Nanobody variants against an AlpA family transcriptional regulator

The target was an AlpA family transcriptional regulator from Alphaproteobacteria.

Target sequence (possibly a single domain): MATNIPLEHRLISKPQLMELLSWSESSIDRRLREDLDFPRPVRLGPHTVRWRLADVLDFIDSLPLAEEEWR

Starting nanobody, numbered sequentially along the chain: QVQLVESGGGLVQPGGSLRLSCAASGFTFSDHIMTWVRQAPGKGPEWIAVIVKNGATQRTDSTKGRFTISRDNAKNTLYLQMTSLKPEDTALYYCAKRNRYSSPLDDGYRGPGTQVTVSS

Predicted starting complex, target first:
Amino acid sequence: MATNIPLEHRLISKPQLMELLSWSESSIDRRLREDLDFPRPVRLGPHTVRWRLADVLDFIDSLPLAEEEWR
Amino acid sequence: QVQLVESGGGLVQPGGSLRLSCAASGFTFSDHIMTWVRQAPGKGPEWIAVIVKNGATQRTDSTKGRFTISRDNAKNTLYLQMTSLKPEDTALYYCAKRNRYSSPLDDGYRGPGTQVTVSS
């Protein structure tokens, strides 16, 4: 554990995030602005942001199943 | 109870290929995110790849695209196709189940692993 990068610490790019969610870039940007519970990216440099893969997978796991949609 | 059993490892020459299998039981396989992890002697575990239930995958850059994760939900089986194997790929390879929600009854689980040895 100490010398490896577990899944929880892996970083993914926005295109990789779009693939995992099957969402457009505009949908991700909207959620990032409007939903404080949407996973926050980490900044690796002035022009480079990434998401923690584990945070993204937790978000995917938290989404309701289609047959459970009720408000 | 959750069971994961890996197979398909062995001794292979550099440049060779192997297909690892992970037979799953004791949970609804198709509902879970699945991973492959490897551990070389004297090193910590290294994540290799993940597959989510819609079939999307992510994989580590360190294998440079030589390893491909896939699943067959009808057979409750996870796969790792390895190509262009190198001596540095020598390790014990595990599959692992990711828990859906942090349920108190769900434990993260890894199988006992299958040994891959790449040597001339």
């Amino acid at each position: 554990m100490a010398t490896n990068i577990p899944l929880e610490h892996r970083l993914i790019s926005k295109p990789q995030l779009m693939e995992l969610l099957s969402w457009s870039e505009s949908s991700i940007d909207r959620r990032l602005r409007e939903d404080l519970d949407f996973p926050r990216p980490v900044r690796l440099g002035p022009h480079t942001v990434r998401w923690r893969l584990a945070d993204v997978l937790d978000f995917i796991d938290s989404l309701p199943l289609a047959e459970e949609e009720w408000r | 109870q959750v069971q994961l059993v890996e197979s398909g490892g062995g001794l292979v020459q550099p440049g060779g290929s192997l297909r690892l299998s992970c037979a799953a039981s004791g949970f609804t396989f198709s509902d879970h995110i699945m991973t492959w992890v490897r551990q070389a002697p004297g090193k910590g575990p290294e994540w290799i790849a993940v597959i989510v239930k819609n079939g999307a995958t992510q994989r580590t850059d360190s294998t440079k695209g030589r390893f491909t994760i896939s699943r067959d939900n009808a057979k409750n089986t996870l796969y790792l196709q390895m190509t262009s194997l190198k001596p540095e790929d020598t390790a014990l390879y595990y599959c692992a189940k990711r828990n859906r929600y942090s349920s108190p009854l769900d434990d993260g689980y890894r199988g006992p692993g299958t040994q891959v040895t790449v040597s001339s």

Nothing here was measured at the bench; all structures and outcomes were computed predictions.

1. For R100Y, the predicted binding verdict was neutral. The binder's Arg100, in CDR3, only grazed target Asp61, whereas the tyrosine packed against it. The closer contact brought no clear benefit, and the starting design remained the running best.

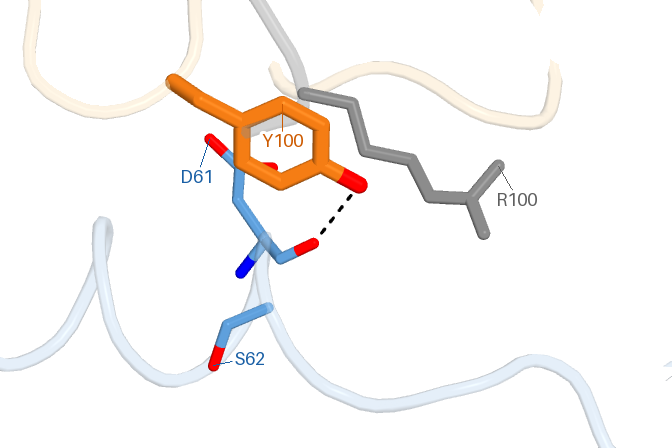
R100Y near target Asp61 and Ser62, with the old binder laid onto the new pose, the old side chain gray, the new one orange and target residues blue. Each close-up shows one of several predicted models, with close polar atoms joined by dashes; only those that persist from model to model count as bonds in the text.

2. With R100H in place, the target was predicted to be engaged about as well as by the running best. Histidine also rested on target Asp61, and binder Ile33 picked up target Ile60. Position 100 seemed tolerant of ring side chains in this background, but the mutation was not kept.

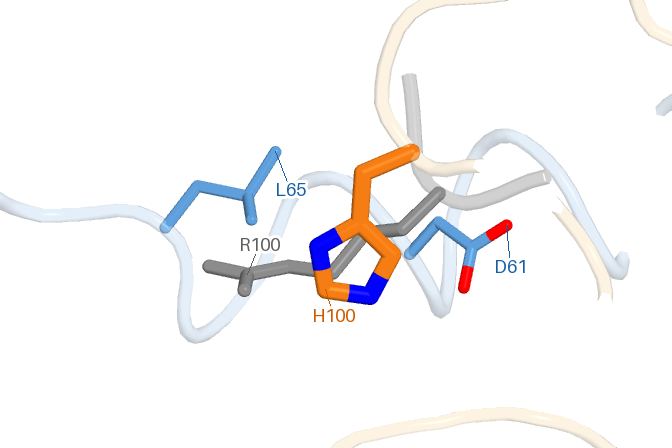
R100H beside target Asp61 and Leu65.

3. The model suggested that N54L hindered recognition of the target. The binder's Asn54, in CDR2, had brushed target Leu20 and Ser22, while the leucine variant could not be placed reliably and was dropped. A small polar residue may have suited this spot, though such faint contacts explained little.

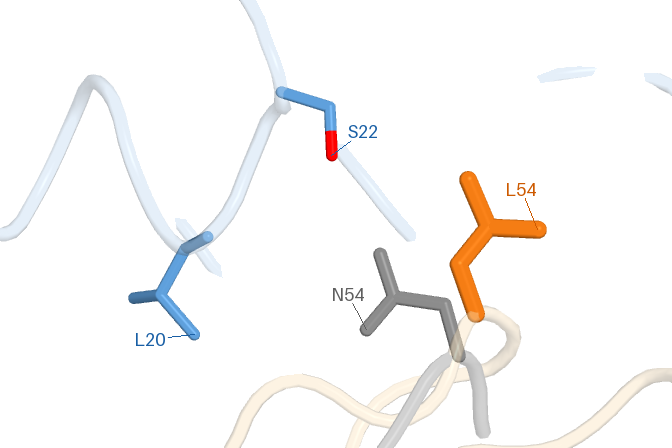
N54L with target Leu20 and Ser22.

4. A56R was worth a look because it impaired predicted binding. The binder's Ala56, in CDR2, had sat against target Glu19 and Leu20. Arginine might in principle pair with that glutamate, but no dependable pose emerged, perhaps for lack of room. Alanine stayed.

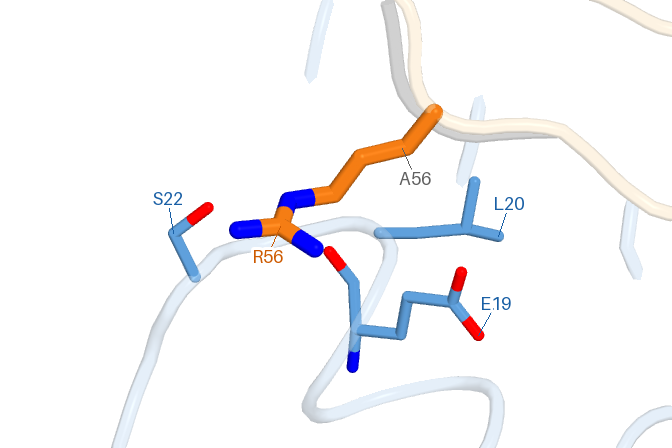
A56R laid onto the earlier design's pose, with target Glu19, Leu20 and Ser22.

5. As a result of Y101H, predicted affinity was neither gained nor lost. The binder's Tyr101, in CDR3, had no consistent contact with the target. Histidine packed against target Asp58 and hydrogen-bonded to it through the binder backbone, yet these additions made no apparent difference and the mutation was left behind.

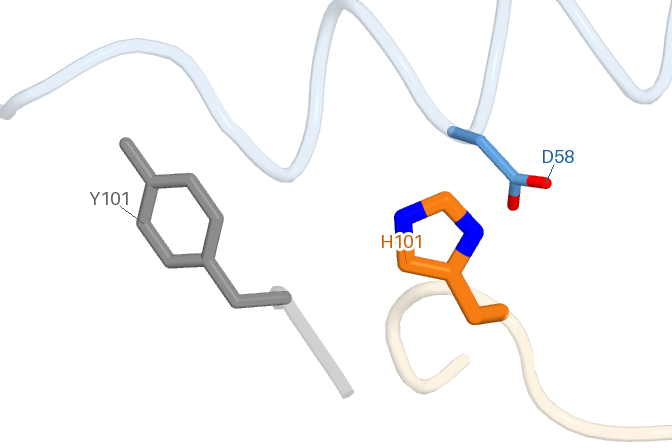
Y101H beside target Asp58, with the old binder laid onto the new pose.

6. For T57R, the computed verdict was unfavorable. The binder's Thr57, in CDR2, had only skimmed target Glu19, and the arginine variant gave no trustworthy complex. That slight contact did not explain the loss, and threonine was retained.

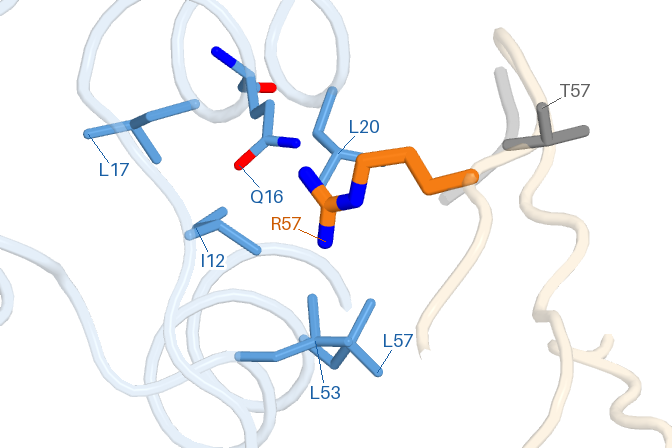
T57R laid onto the earlier design's pose, with target Ile12, Gln16, Leu17, Leu20, Leu53 and Leu57.

7. With I33H in place, modelled engagement was worse than for the running best. The binder's Ile33, in CDR1, had lain against Leu57 and Asp61 on a target helix, whereas the histidine variant had no convincing pose. A polar ring was probably a poor substitute for an aliphatic side chain beside that leucine, and it was rejected.

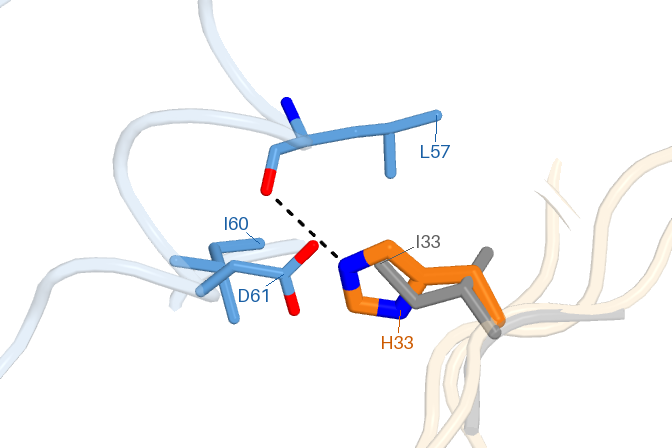
I33H with target Leu57, Ile60 and Asp61.

8. The model suggested that A56H weakened recognition. Binder Ala56 had fitted against target Glu19 and Leu20, but with histidine the nanobody's placement became uncertain. As in step 4, size was a plausible problem, and the running best was unchanged.

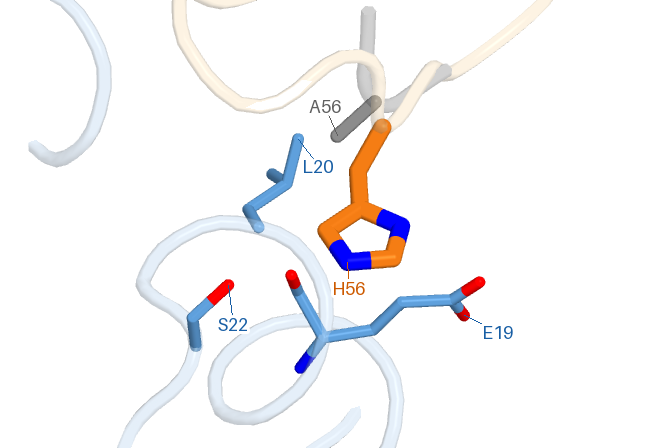
A56H with target Glu19, Leu20 and Ser22.

9. R98W deserved a look because it improved predicted binding. The binder's Arg98, in CDR3, had packed against target Leu57 and formed salt bridges with Asp58 and Asp61. Tryptophan gave up those bridges, but covered target Leu7, Ala54 and Leu57 and hydrogen-bonded to Asp58. Elsewhere, binder Ile33 gained target Ile60, and binder Gln58 lost its packing against target Gln16. Burying more nonpolar surface while keeping a polar link likely outweighed the lost charge pairing. This variant became the running best.

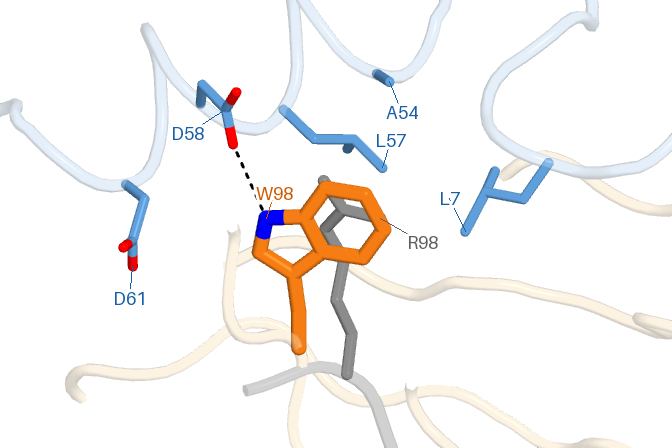
R98W among target Leu7, Ala54, Leu57, Asp58 and Asp61.

10. As a result of A56L, predicted affinity was lost. The fit of binder Ala56 against target Glu19 and Leu20 gave way to an unreliable pose, and leucine was discarded. Charged, aromatic and aliphatic replacements had now all fared worse, which pointed to limited space.

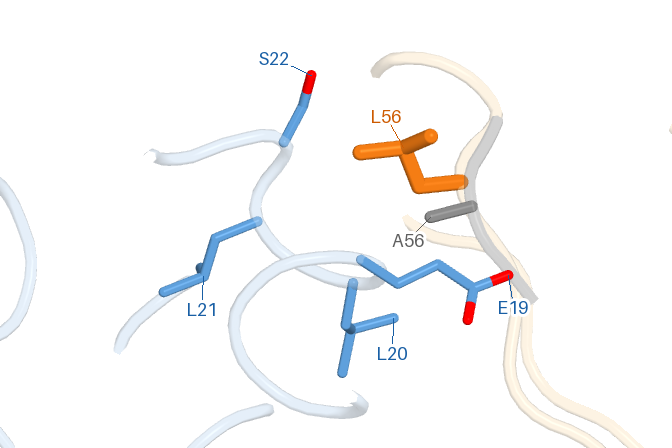
A56L with target Glu19, Leu20, Leu21 and Ser22.

11. For W98Y, the modelled verdict was neutral. Like binder Trp98, tyrosine contacted target Leu7 and Leu57 and hydrogen-bonded to Asp58, though it no longer packed against Ala54. Binder Asp31 also came near the like-charged target Glu68. The smaller ring seemed to do much the same job, and the running best kept tryptophan.

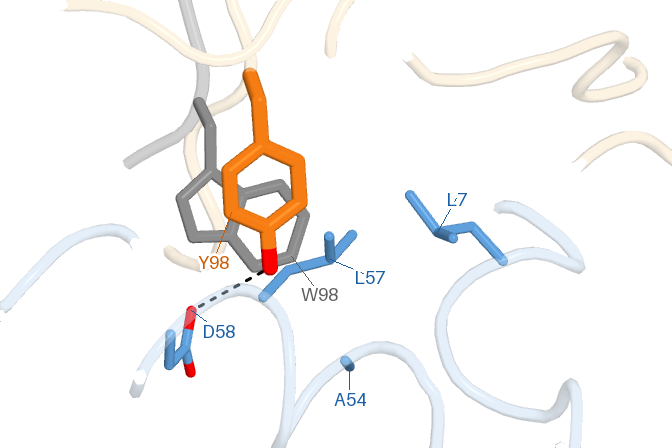
W98Y with target Leu7, Ala54, Leu57 and Asp58.

12. With D31I in place, expected engagement roughly matched the running best. The binder's Asp31, in CDR1, had lightly touched target Leu65, while isoleucine found no steady partner. Binder Trp98 exchanged its hydrogen bond to target Asp58 for packing, and binder Arg100 gained contact with target Ala54 and a salt bridge to target Asp55. These shifts may have cancelled out, and the mutation was not adopted.

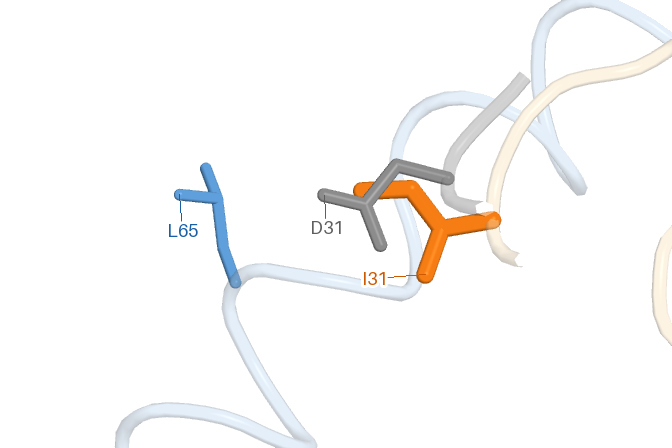
D31I beside target Leu65.

13. The model suggested that K53Q enhanced recognition. The binder's Lys53, in CDR2, had hydrogen-bonded to the backbone of target Ile60, a residue that glutamine merely grazed. However, binder Asn54 gained a hydrogen bond to the backbone of target Glu19, and the backbone of binder Arg59 gained another to target Arg10. The benefit was therefore probably indirect, with the loop settling differently against the target. K53Q joined R98W in the running best.

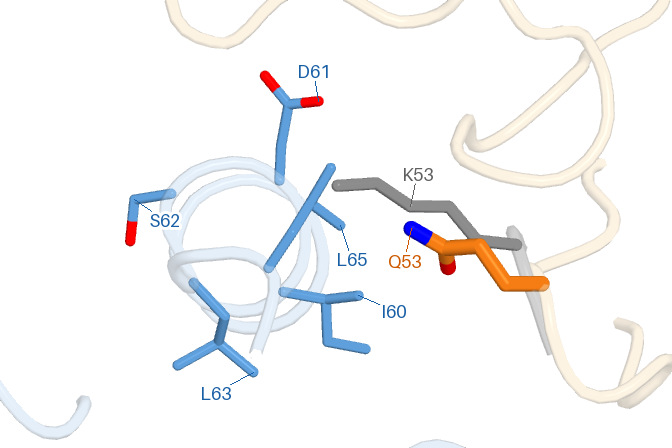
K53Q with target Ile60, Asp61, Ser62, Leu63 and Leu65.

14. R100Y merited a second look because it now severely impaired predicted binding. Binder Arg100 lay against target Asp58 in the running best, and the tyrosine variant could not be positioned with confidence. The same mutation had been neutral in step 1, so the changes at binder positions 98 and 53 had apparently made the arginine more important. It was retained.

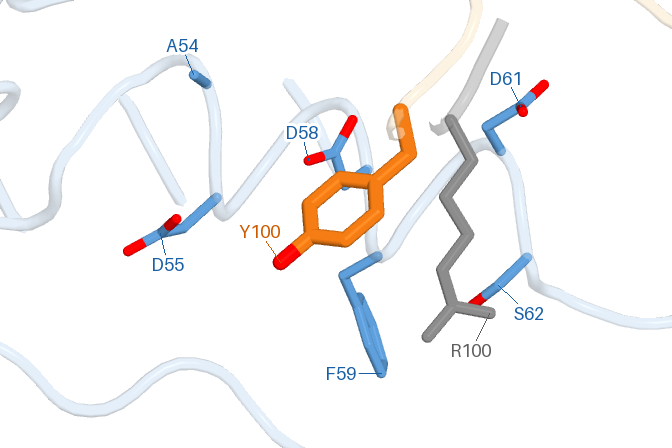
R100Y laid onto the earlier design's pose, with target Ala54, Asp55, Asp58, Phe59, Asp61 and Ser62.

15. As a result of V52M, a great deal of computed affinity was lost. The binder's Val52, in CDR2, had rested on target Leu20, and methionine extended to target Leu57 and Ile60 as well. Meanwhile, binder Asn54 lost its hydrogen bond to the backbone of target Glu19. The longer side chain may have pushed the loop out of position, and valine stayed.

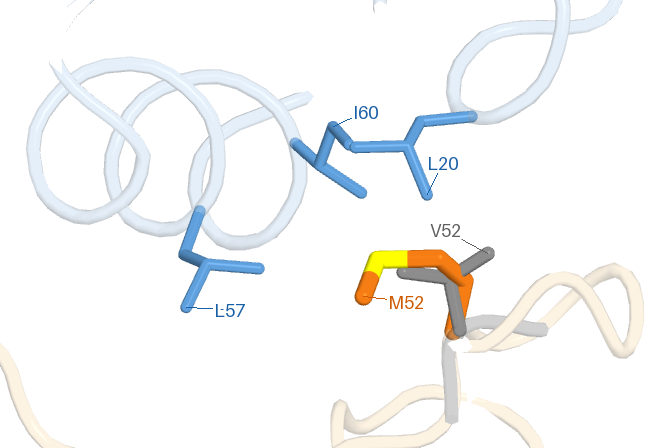
V52M with target Leu20, Leu57 and Ile60.

16. For V50F, the predicted verdict was strongly unfavorable. The binder's Val50, in CDR2, had contacted target Leu7 and Leu57, to which phenylalanine added Leu20 and Leu53. In the binder framework, Glu46 gained packing against target Asn4, while Trp47 gained hydrogen bonds with target Asn4 and Ile5 but left target Glu8. Binder Val52 lost target Leu20, and binder Asn54 lost its bond to target Glu19. The bulky ring seemed to shift the interface at the expense of the rest of CDR2, and it was not kept.

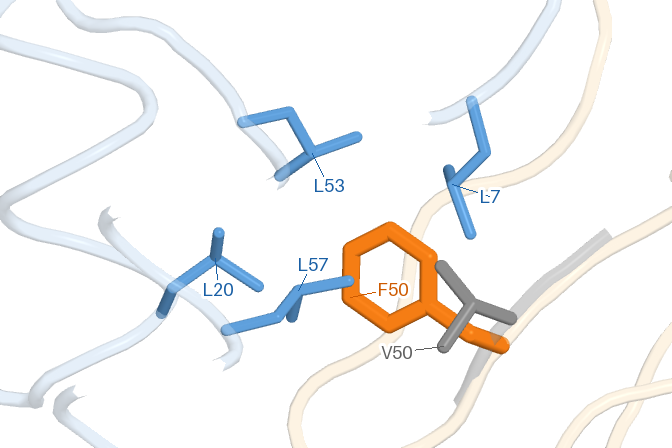
V50F among target Leu7, Leu20, Leu53 and Leu57.

17. With W98Y in place, the target was predicted to be engaged better than by the running best. Tyrosine preserved binder Trp98's packing against target Leu57 and Asp61 and its hydrogen bond to Asp58, while giving up Ala54. Binder Arg100 gained packing against target Asp61, possibly because the smaller ring left it room. This swap had been neutral in step 11, so its benefit appeared to depend on K53Q. Tyr98 was carried forward.

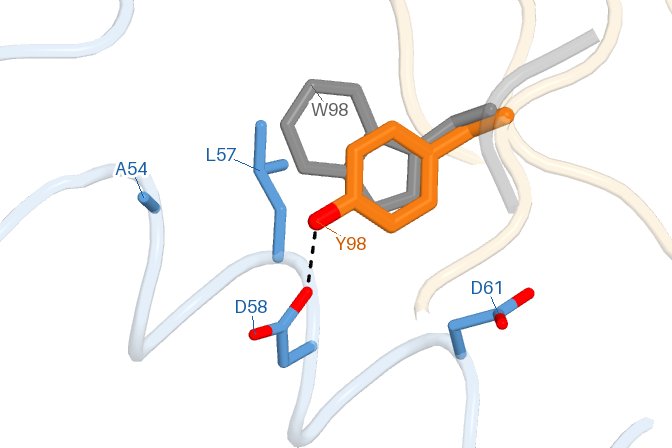
W98Y with target Ala54, Leu57, Asp58 and Asp61.

18. The model suggested that R100G greatly hindered recognition. Binder Arg100 had lain across target Asp58, Asp61 and Ser62, holding that Asp61 through a salt bridge and backbone-mediated hydrogen bonds. Glycine scarcely reached either aspartate. Binder Tyr101 gained target Ala54, but binder Asn54 again lost its bond to target Glu19. Removing a long, positive side chain from this acidic patch probably accounted for much of the drop, and the mutation was rejected.

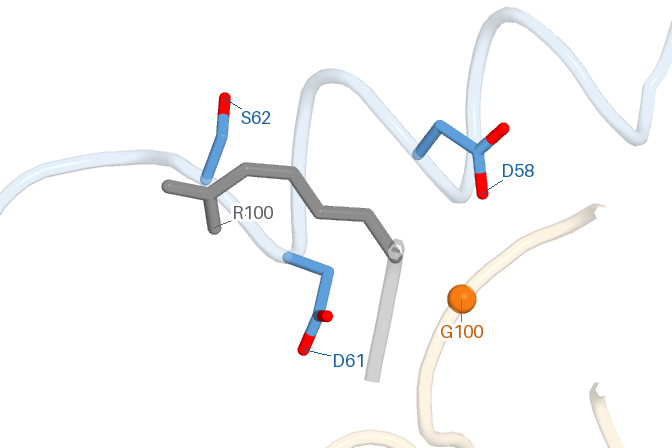
R100G with target Asp58, Asp61 and Ser62.

The best design overall came from step 17 and differed from the start by K53Q and R98Y. Its predicted binding was far better than the starting nanobody's, with moderate confidence in the modelled interface.

Final sequence: QVQLVESGGGLVQPGGSLRLSCAASGFTFSDHIMTWVRQAPGKGPEWIAVIVQNGATQRTDSTKGRFTISRDNAKNTLYLQMTSLKPEDTALYYCAKYNRYSSPLDDGYRGPGTQVTVSS

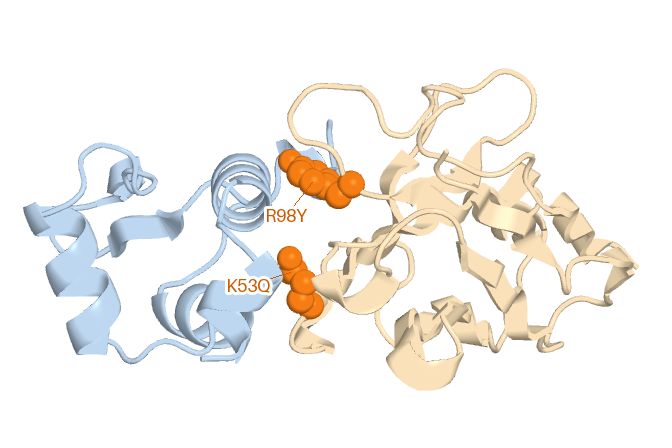
The whole final complex, with the target pale blue, the binder pale orange and side chains that differ from the start as orange spheres.

Taken together, the predictions favored a binder that covered the target's helical leucines with compact nonpolar side chains. Binder Ile33 and Val50 met target Leu57, binder Val52 and Ala56 met target Leu20, and the framework's Trp47 added cover over target Leu7 and Leu57. Binder position 98 did best with an aromatic ring able to hydrogen-bond to target Asp58, with tyrosine preferred once Gln53 was present.

Around that core, the predictions favored matched polar groups. In the final model, binder Arg100 paired with target Asp61, and binder Asn54 hydrogen-bonded to target Ser22 and the backbone of target Glu19 and Leu20. The binder's Gln58 and its own framework Asp61 engaged target Arg10, although neither was varied.

The predictions argued against extra bulk at binder positions 50, 52 and 56, even where it added contacts. They also disfavored histidine at 33, leucine at 54, arginine at 57, and replacing Arg100 once Gln53 and an aromatic residue at 98 were in place.